User: The target is a DUF4252 domain-containing protein from Bacteroidales.

Target sequence: MKQIVLLLCLCIAGIANAGNKSKKTDINAITFYGVNFSLAKVYAADETANKFKMAFTGINELFQKEPNKYDVAKAFKIKNTTTSLSETIAQIAQIDDAKLFIESDNYVLTHEEIASFIRKFNTGSDRGYGAILIAGLLNKSKNRATYTVVIFNIDTKEIVSQQQITSKARGFGLRNFWAGSVHATLKQIKNL

Starting binder: DDDDEDEDDIGLSDWATIRELAEIYASLSPEERDAYAAALRIFLKESGMGAYFRAFQRKAKELQ

In silico complex, binder last:
Amino acid sequence: MKQIVLLLCLCIAGIANAGNKSKKTDINAITFYGVNFSLAKVYAADETANKFKMAFTGINELFQKEPNKYDVAKAFKIKNTTTSLSETIAQIAQIDDAKLFIESDNYVLTHEEIASFIRKFNTGSDRGYGAILIAGLLNKSKNRATYTVVIFNIDTKEIVSQQQITSKARGFGLRNFWAGSVHATLKQIKNL
Amino acid sequence: DDDDEDEDDIGLSDWATIRELAEIYASLSPEERDAYAAALRIFLKESGMGAYFRAFQRKAKELQ
Repeated sequence: MKQIVLLLCLCIAGIANAGNKSKKTDINAITFYGVNFSLAKVYAADETANKFKMAFTGINELFQKEPNKYDVAKAFKIKNTTTSLSETIAQIAQIDDAKLFIESDNYVLTHEEIASFIRKFNTGSDRGYGAILIAGLLNKSKNRATYTVVIFNIDTKEIVSQQQITSKARGFGLRNFWAGSVHATLKQIKNL
Repeated sequence: DDDDEDEDDIGLSDWATIRELAEIYASLSPEERDAYAAALRIFLKESGMGAYFRAFQRKAKELQ
């Protein structure tokens, strides 16, 4: 038990030996950082960049306005969840209008691009484990969006799990249409 | 009959839109109602929103 830590351990460093044990047993609580569109690209849509940025902020607000539908604890199967949206909303506001739209549907975020994003993401004084959805391609021609669902160690910035999910968008109006793809993604998260 | 099978996924603001569509329907003449509902059905089914059309129908019946 001692150095269980290890232990718990057993583990820690090396038990690692056996690998990444702490990843599974230690996650009883998360901070959810929202749906971050700062790396998103939009294909084949007619709305302006400003309307998209307003919609992206509005989608994140739904986690507070409609928590029964956008239920983080249910999606991740972790009862102790806290939502912290401010950094994500700040990054959405800084999206460069000229770079939001792309001319092809082949945009894919790589594992390393996600890892680099996580290493740079400002978690302030938070501790423990974080979760975030990172939007990639919003494909209006197929009515689908791709999100990378990440669980990471806030203190070390190490990724615990990373899964890329493409989901159907649906709803009335720009915000709700793309929020529909977020909701569908939440229902498809594979948990640890 | 389409990919959208769960009305529980309809959010509050989308329900408000469905109610407005049903209120418009209720304000129309019988002849206009048939055309309106047919067009709405086509639009929603083609958009993968068949559950939204079913919700509209239920709300429209409530207003009659």

All structures and effects discussed here are computed predictions of the interface, not measurements.

What does D3S/D6E/Y52W do to the binder?

Advisor: D3 grazes target K168 and R170, D6 grazes target K187, and Y52 rests against target F172. Predicted binding is essentially unchanged, so the starting design remains the reference. S3 and E6 make no lasting contact, W52 still meets F172, and binder G48 gains a backbone hydrogen bond to target R170. Another large aromatic seems acceptable at 52.

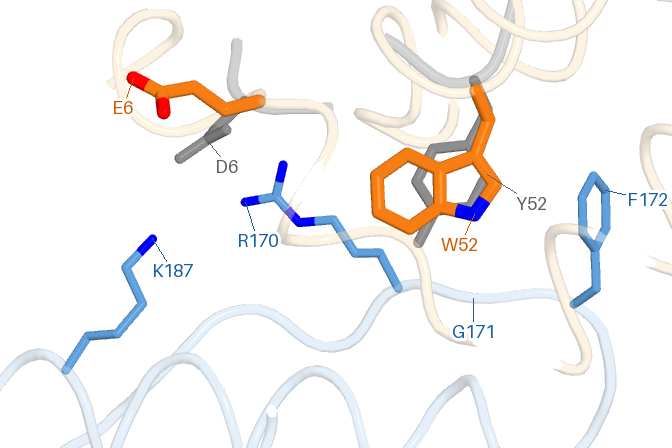
Y52W and D6E with target R170, F172 and K187; old side chains are gray, new ones orange and target residues blue. The close-ups each come from a single predicted structure, whose polar contacts are dashed; some don't hold up in repeat predictions, and the text doesn't count them.

User: What about Y52V?

Advisor: This removes the ring lying against target F172 and is predicted to weaken binding. The mutant has no reliable placement on the target; valine may be too short to cover F172.

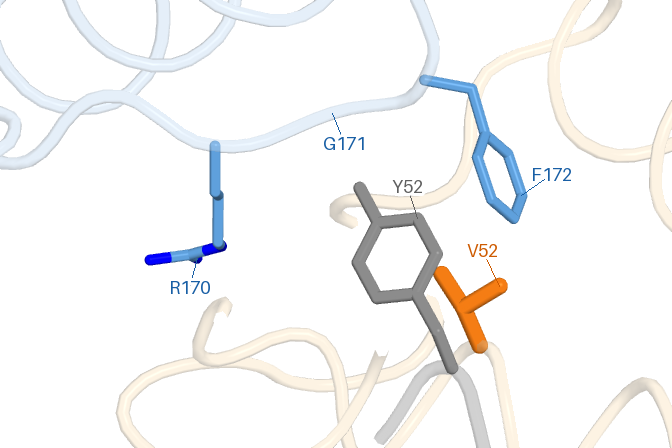
Y52V with target R170, G171 and F172.

User: And D9S/S13Y/M49Y?

Advisor: D9 hydrogen-bonds through its backbone to target K69, leans on H183 and forms a salt bridge with K187. S13 hydrogen-bonds to target R175 and N176, while M49 sits against G171 and F172. The combination is predicted to weaken binding, with no trustworthy bound structure. Either tyrosine might crowd the interface, but the effects cannot be separated.

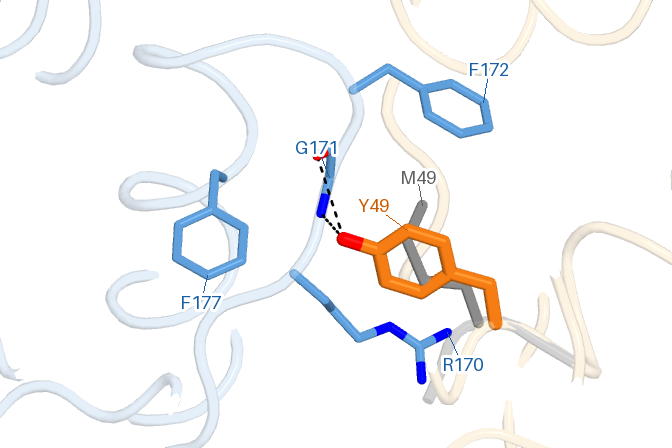
M49Y with target G171, F172 and F177.

User: What does D9S do alone?

Advisor: It removes the carboxylate paired with target K187, yet predicted binding holds about level. S9 keeps the backbone bond to K69 and loses the H183 and K187 contacts, while binder S13 and G48 gain hydrogen bonds to target E66 and R170, respectively. The salt bridge looks dispensable here, which casts suspicion on the previous mutant's tyrosines.

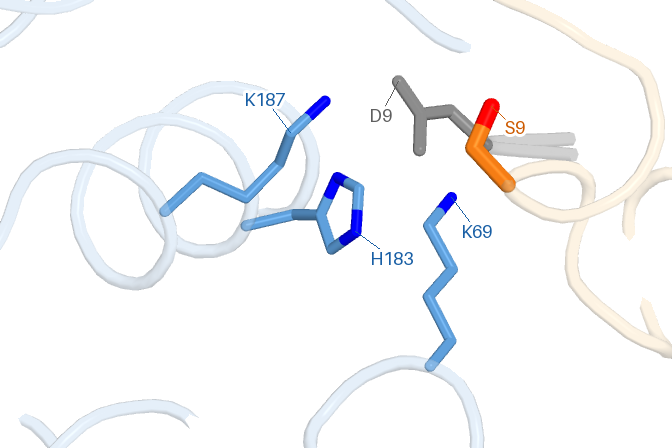
D9S with target K69, H183 and K187.

User: How does S13E fare?

Advisor: The serine hydrogen-bonds to target R175 and N176. Replacing it is predicted to weaken binding, and the binder's position becomes uncertain. Glutamate could pair with R175, but it is longer and may be repelled by nearby target E66.

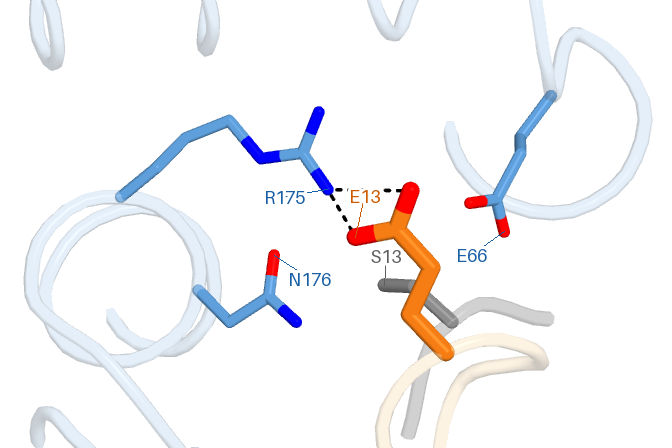
S13E with target E66, R175 and N176.

User: And S47T?

Advisor: S47, in the second helix, has no consistent target contact. The change makes little difference to predicted binding, and the reference stays. T47 brushes target R170, which also gains a salt bridge with binder D2 and contact with M49, apparently to little benefit.

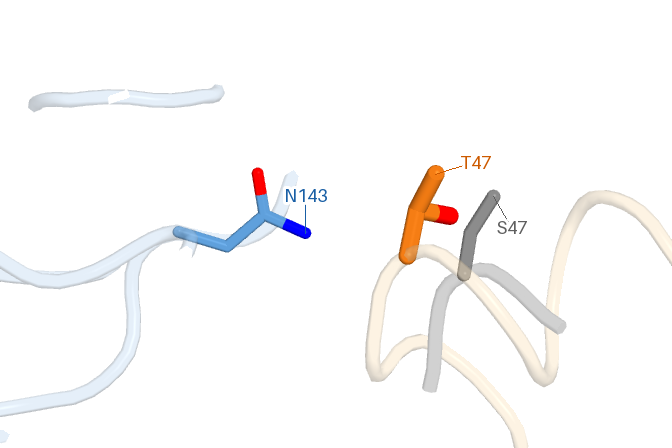
S47T with target N143.

User: What happens with L12P?

Advisor: L12, in the first helix, lies against target E66 and hydrogen-bonds to it through the backbone. Proline is predicted to strengthen binding greatly, making this mutant the reference. P12 still touches E66 but has no amide hydrogen to donate. Binder S13 now bonds to E66 through both backbone and side chain, and D14 forms a salt bridge with target K69. Proline probably steadies the start of the helix and positions these neighbors.

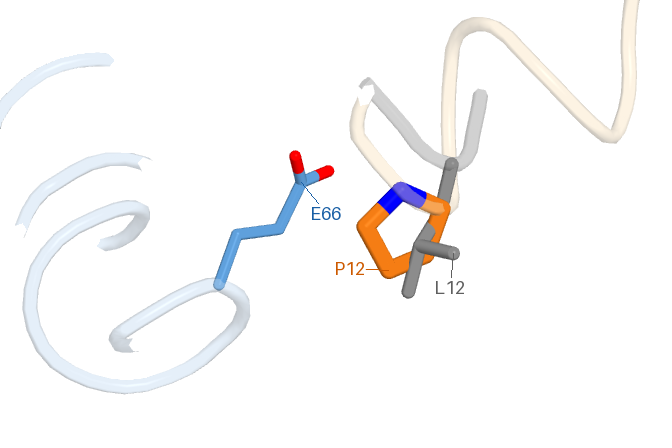
L12P with target E66.

User: On that background, what about D9S/G11R/S13G?

Advisor: D9 contacts target K69, H183 and K187, G11 skims E66 and K69, and S13 bonds to E66, R175 and N176. Together the changes are predicted to weaken binding sharply, leaving no dependable pose. Losing the serine hydroxyl is a plausible cause, though arginine could also disturb the loop.

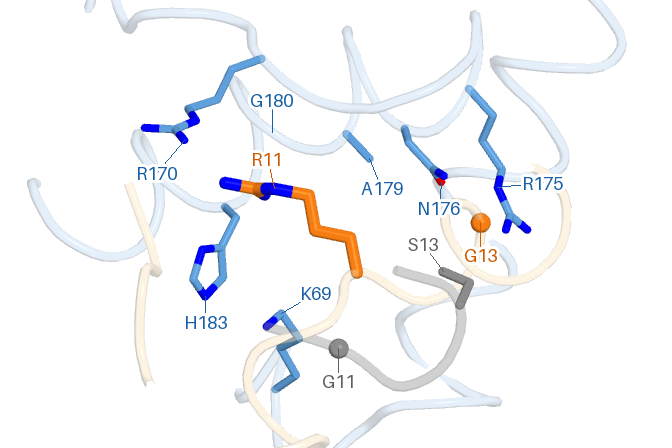
S13G and G11R with target K69, R175, N176 and H183.

User: And S13E/L44Y/M49Y?

Advisor: Besides S13's hydrogen bonds, this alters L44 against target F172 and M49 against R170, G171 and F172. Binding is predicted to weaken greatly, and the arrangement of the complex is unclear. The tyrosines may be too bulky, but S13E could suffice as an explanation.

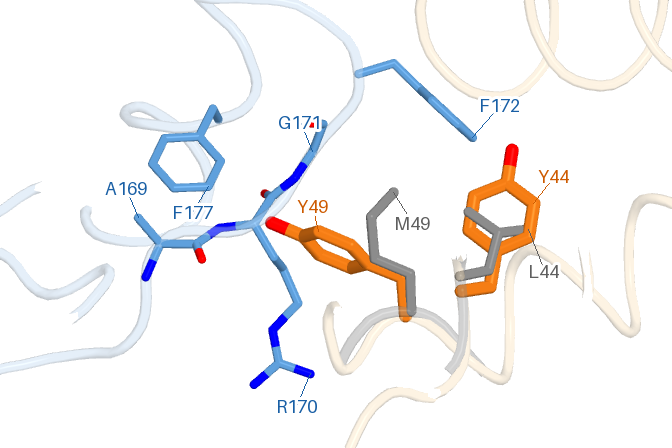
M49Y and L44Y, overlaid on the reference pose, with target R170, G171 and F172.

User: What if S13E is the only change to this reference?

Advisor: The serine links target E66, R175 and N176. Its replacement alone is predicted to weaken binding severely, again without a credible placement. Even beside P12, the site seems to need a small hydrogen-bonding residue.

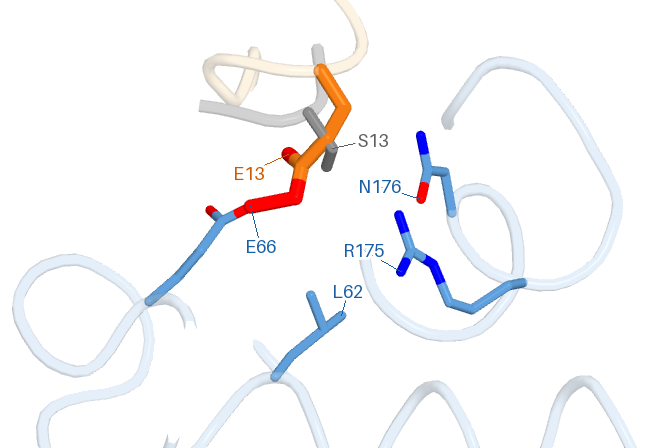
S13E with target L62, E66, R175 and N176.

User: What does E5G/L21M/S47N do?

Advisor: E5 lies against target R170, L21 meets F172, and S47 only brushes R170. This mutant is predicted to strengthen binding substantially and becomes the reference. G5 just grazes R170, M21 stays on F172, and N47 lightly touches target K140, N143 and R170. Binder Y52 now also rests on R170. Removing E5's side chain may free R170, or flexible methionine may fit F172 better, but no single change can be credited.

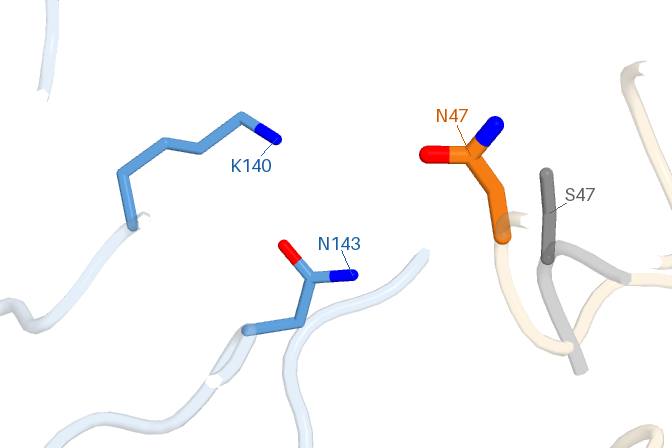
S47N with target K140 and N143.

User: And D6N?

Advisor: D6 has no persistent target contact in this reference. The change is predicted to strengthen binding and is carried forward. N6 makes no lasting contact either, so contacts do not explain the gain.

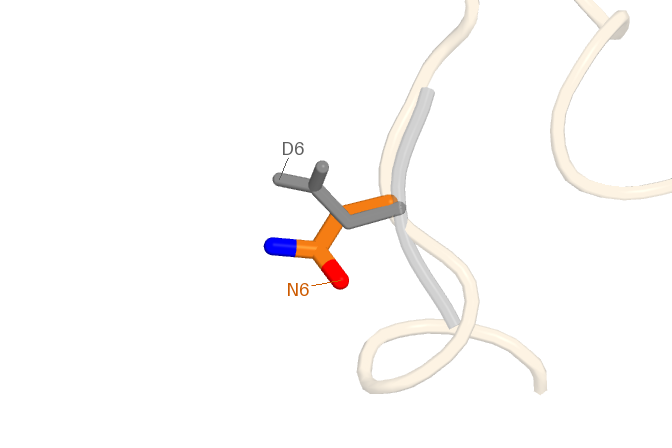
D6N, with no target residue near enough to draw.

User: How about D9W/M21W/G48Q?

Advisor: D9 engages target K69, H183 and K187, M21 touches F172, and G48's backbone bonds to R170. The prediction is that these changes weaken binding greatly. W9 trades the K187 salt bridge for contact with R170, W21 stays on F172, and Q48 adds contact with target K168. Binder F43 reaches F172, but D14 loses its backbone-directed bond to F172 and its packing on F172 and N176, pairing with K69 close to the like-charged E66. The added bulk may push D14 out of place.

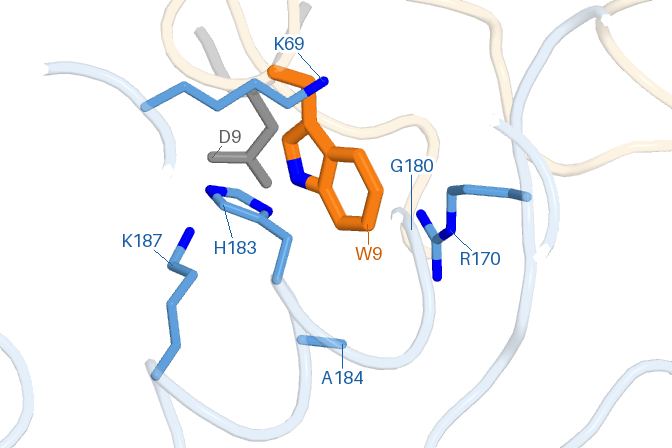
D9W with target K69, R170, H183 and K187.

User: What about P12Y?

Advisor: P12 sits against target E66. Tyrosine is predicted to weaken binding considerably. Y12 touches E66 and bonds to it through the backbone, as leucine does, while binder S13 loses its own backbone bond there. This supports the idea that proline helps by positioning S13.

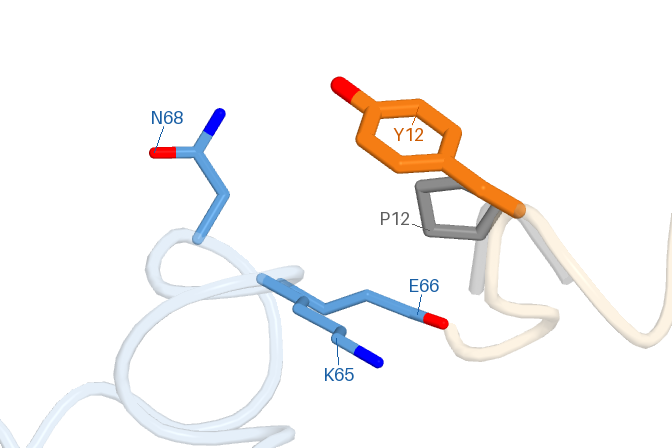
P12Y with target K65, E66 and N68.

User: How does S13E behave in the current reference?

Advisor: S13 still bonds to target E66, R175 and N176, and the change is predicted to weaken binding greatly. E13 does form a salt bridge with R175, but the serine's hydrogen bonds vanish and binder Y52 leaves target R170. One charge pair apparently cannot replace that network.

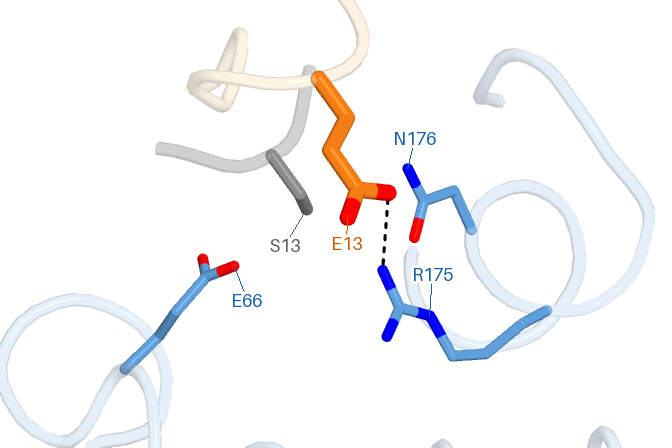
S13E with target E66, R175 and N176.

User: And G5A/L44Y/Y52E?

Advisor: G5 grazes target R170, L44 touches F172, and Y52 lies against both. This set is predicted to weaken binding markedly. A5 still grazes R170, Y44 and E52 meet F172, and E52 forms a salt bridge with R170. Binder F43 reaches F172, and the backbones of E46 and G48 bond to target N143 and K168, respectively, but S13 loses its bond to R175. Losing the aromatic at 52 or enlarging 44 may shift the binder.

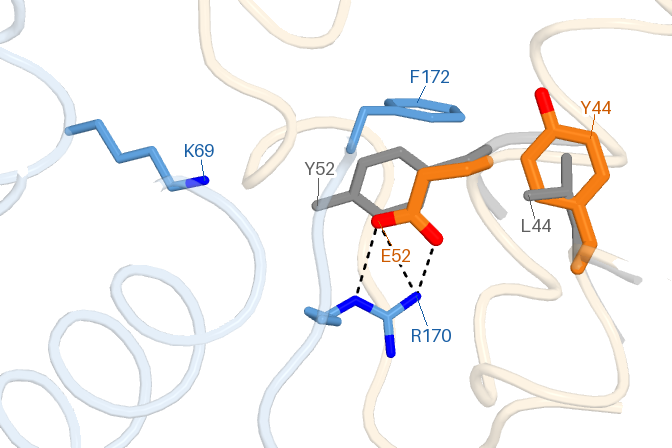
Y52E and L44Y with target K69, R170 and F172.

User: Which design is best overall, and what does this target want?

Advisor: The best carries E5G/D6N/L12P/L21M/S47N. It is predicted to bind far more strongly than the start, with a confidently modelled interface.

Final binder: DDDDGNEDDIGPSDWATIREMAEIYASLSPEERDAYAAALRIFLKENGMGAYFRAFQRKAKELQ

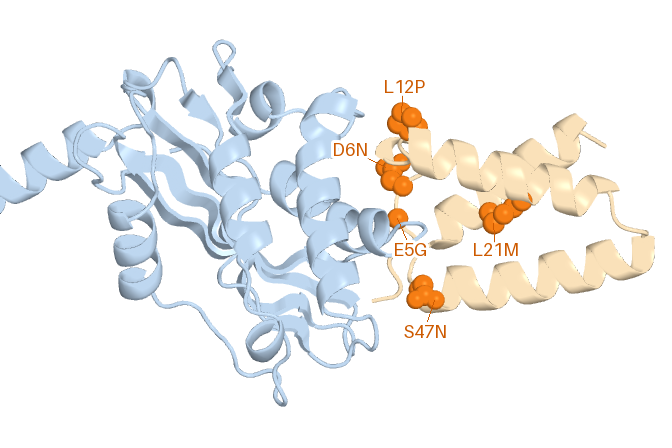
The final complex, with the target pale blue, the binder pale orange and side chains that differ from the start as orange spheres.

The predictions favor a binder that surrounds target F172 with T17, I18, M21, L44, M49 and a large aromatic at 52. Beside that patch, they favor proline at 12, serine at 13 bonding to target E66, R175 and N176, and D14 bonding to N176 and the F172 backbone. Target R170 takes a salt bridge from binder D3, a backbone bond from G48 and packing from M49 and Y52. Binder D9's salt bridge with target K187 appears less important.

They disfavor glutamate at 13, tyrosine at 12 and valine at 52. Larger aromatics at 21, 44 and 49 are suspect, though only seen alongside other changes. Added salt bridges are not predicted to pay when they cost the hydrogen bonds around S13 and D14.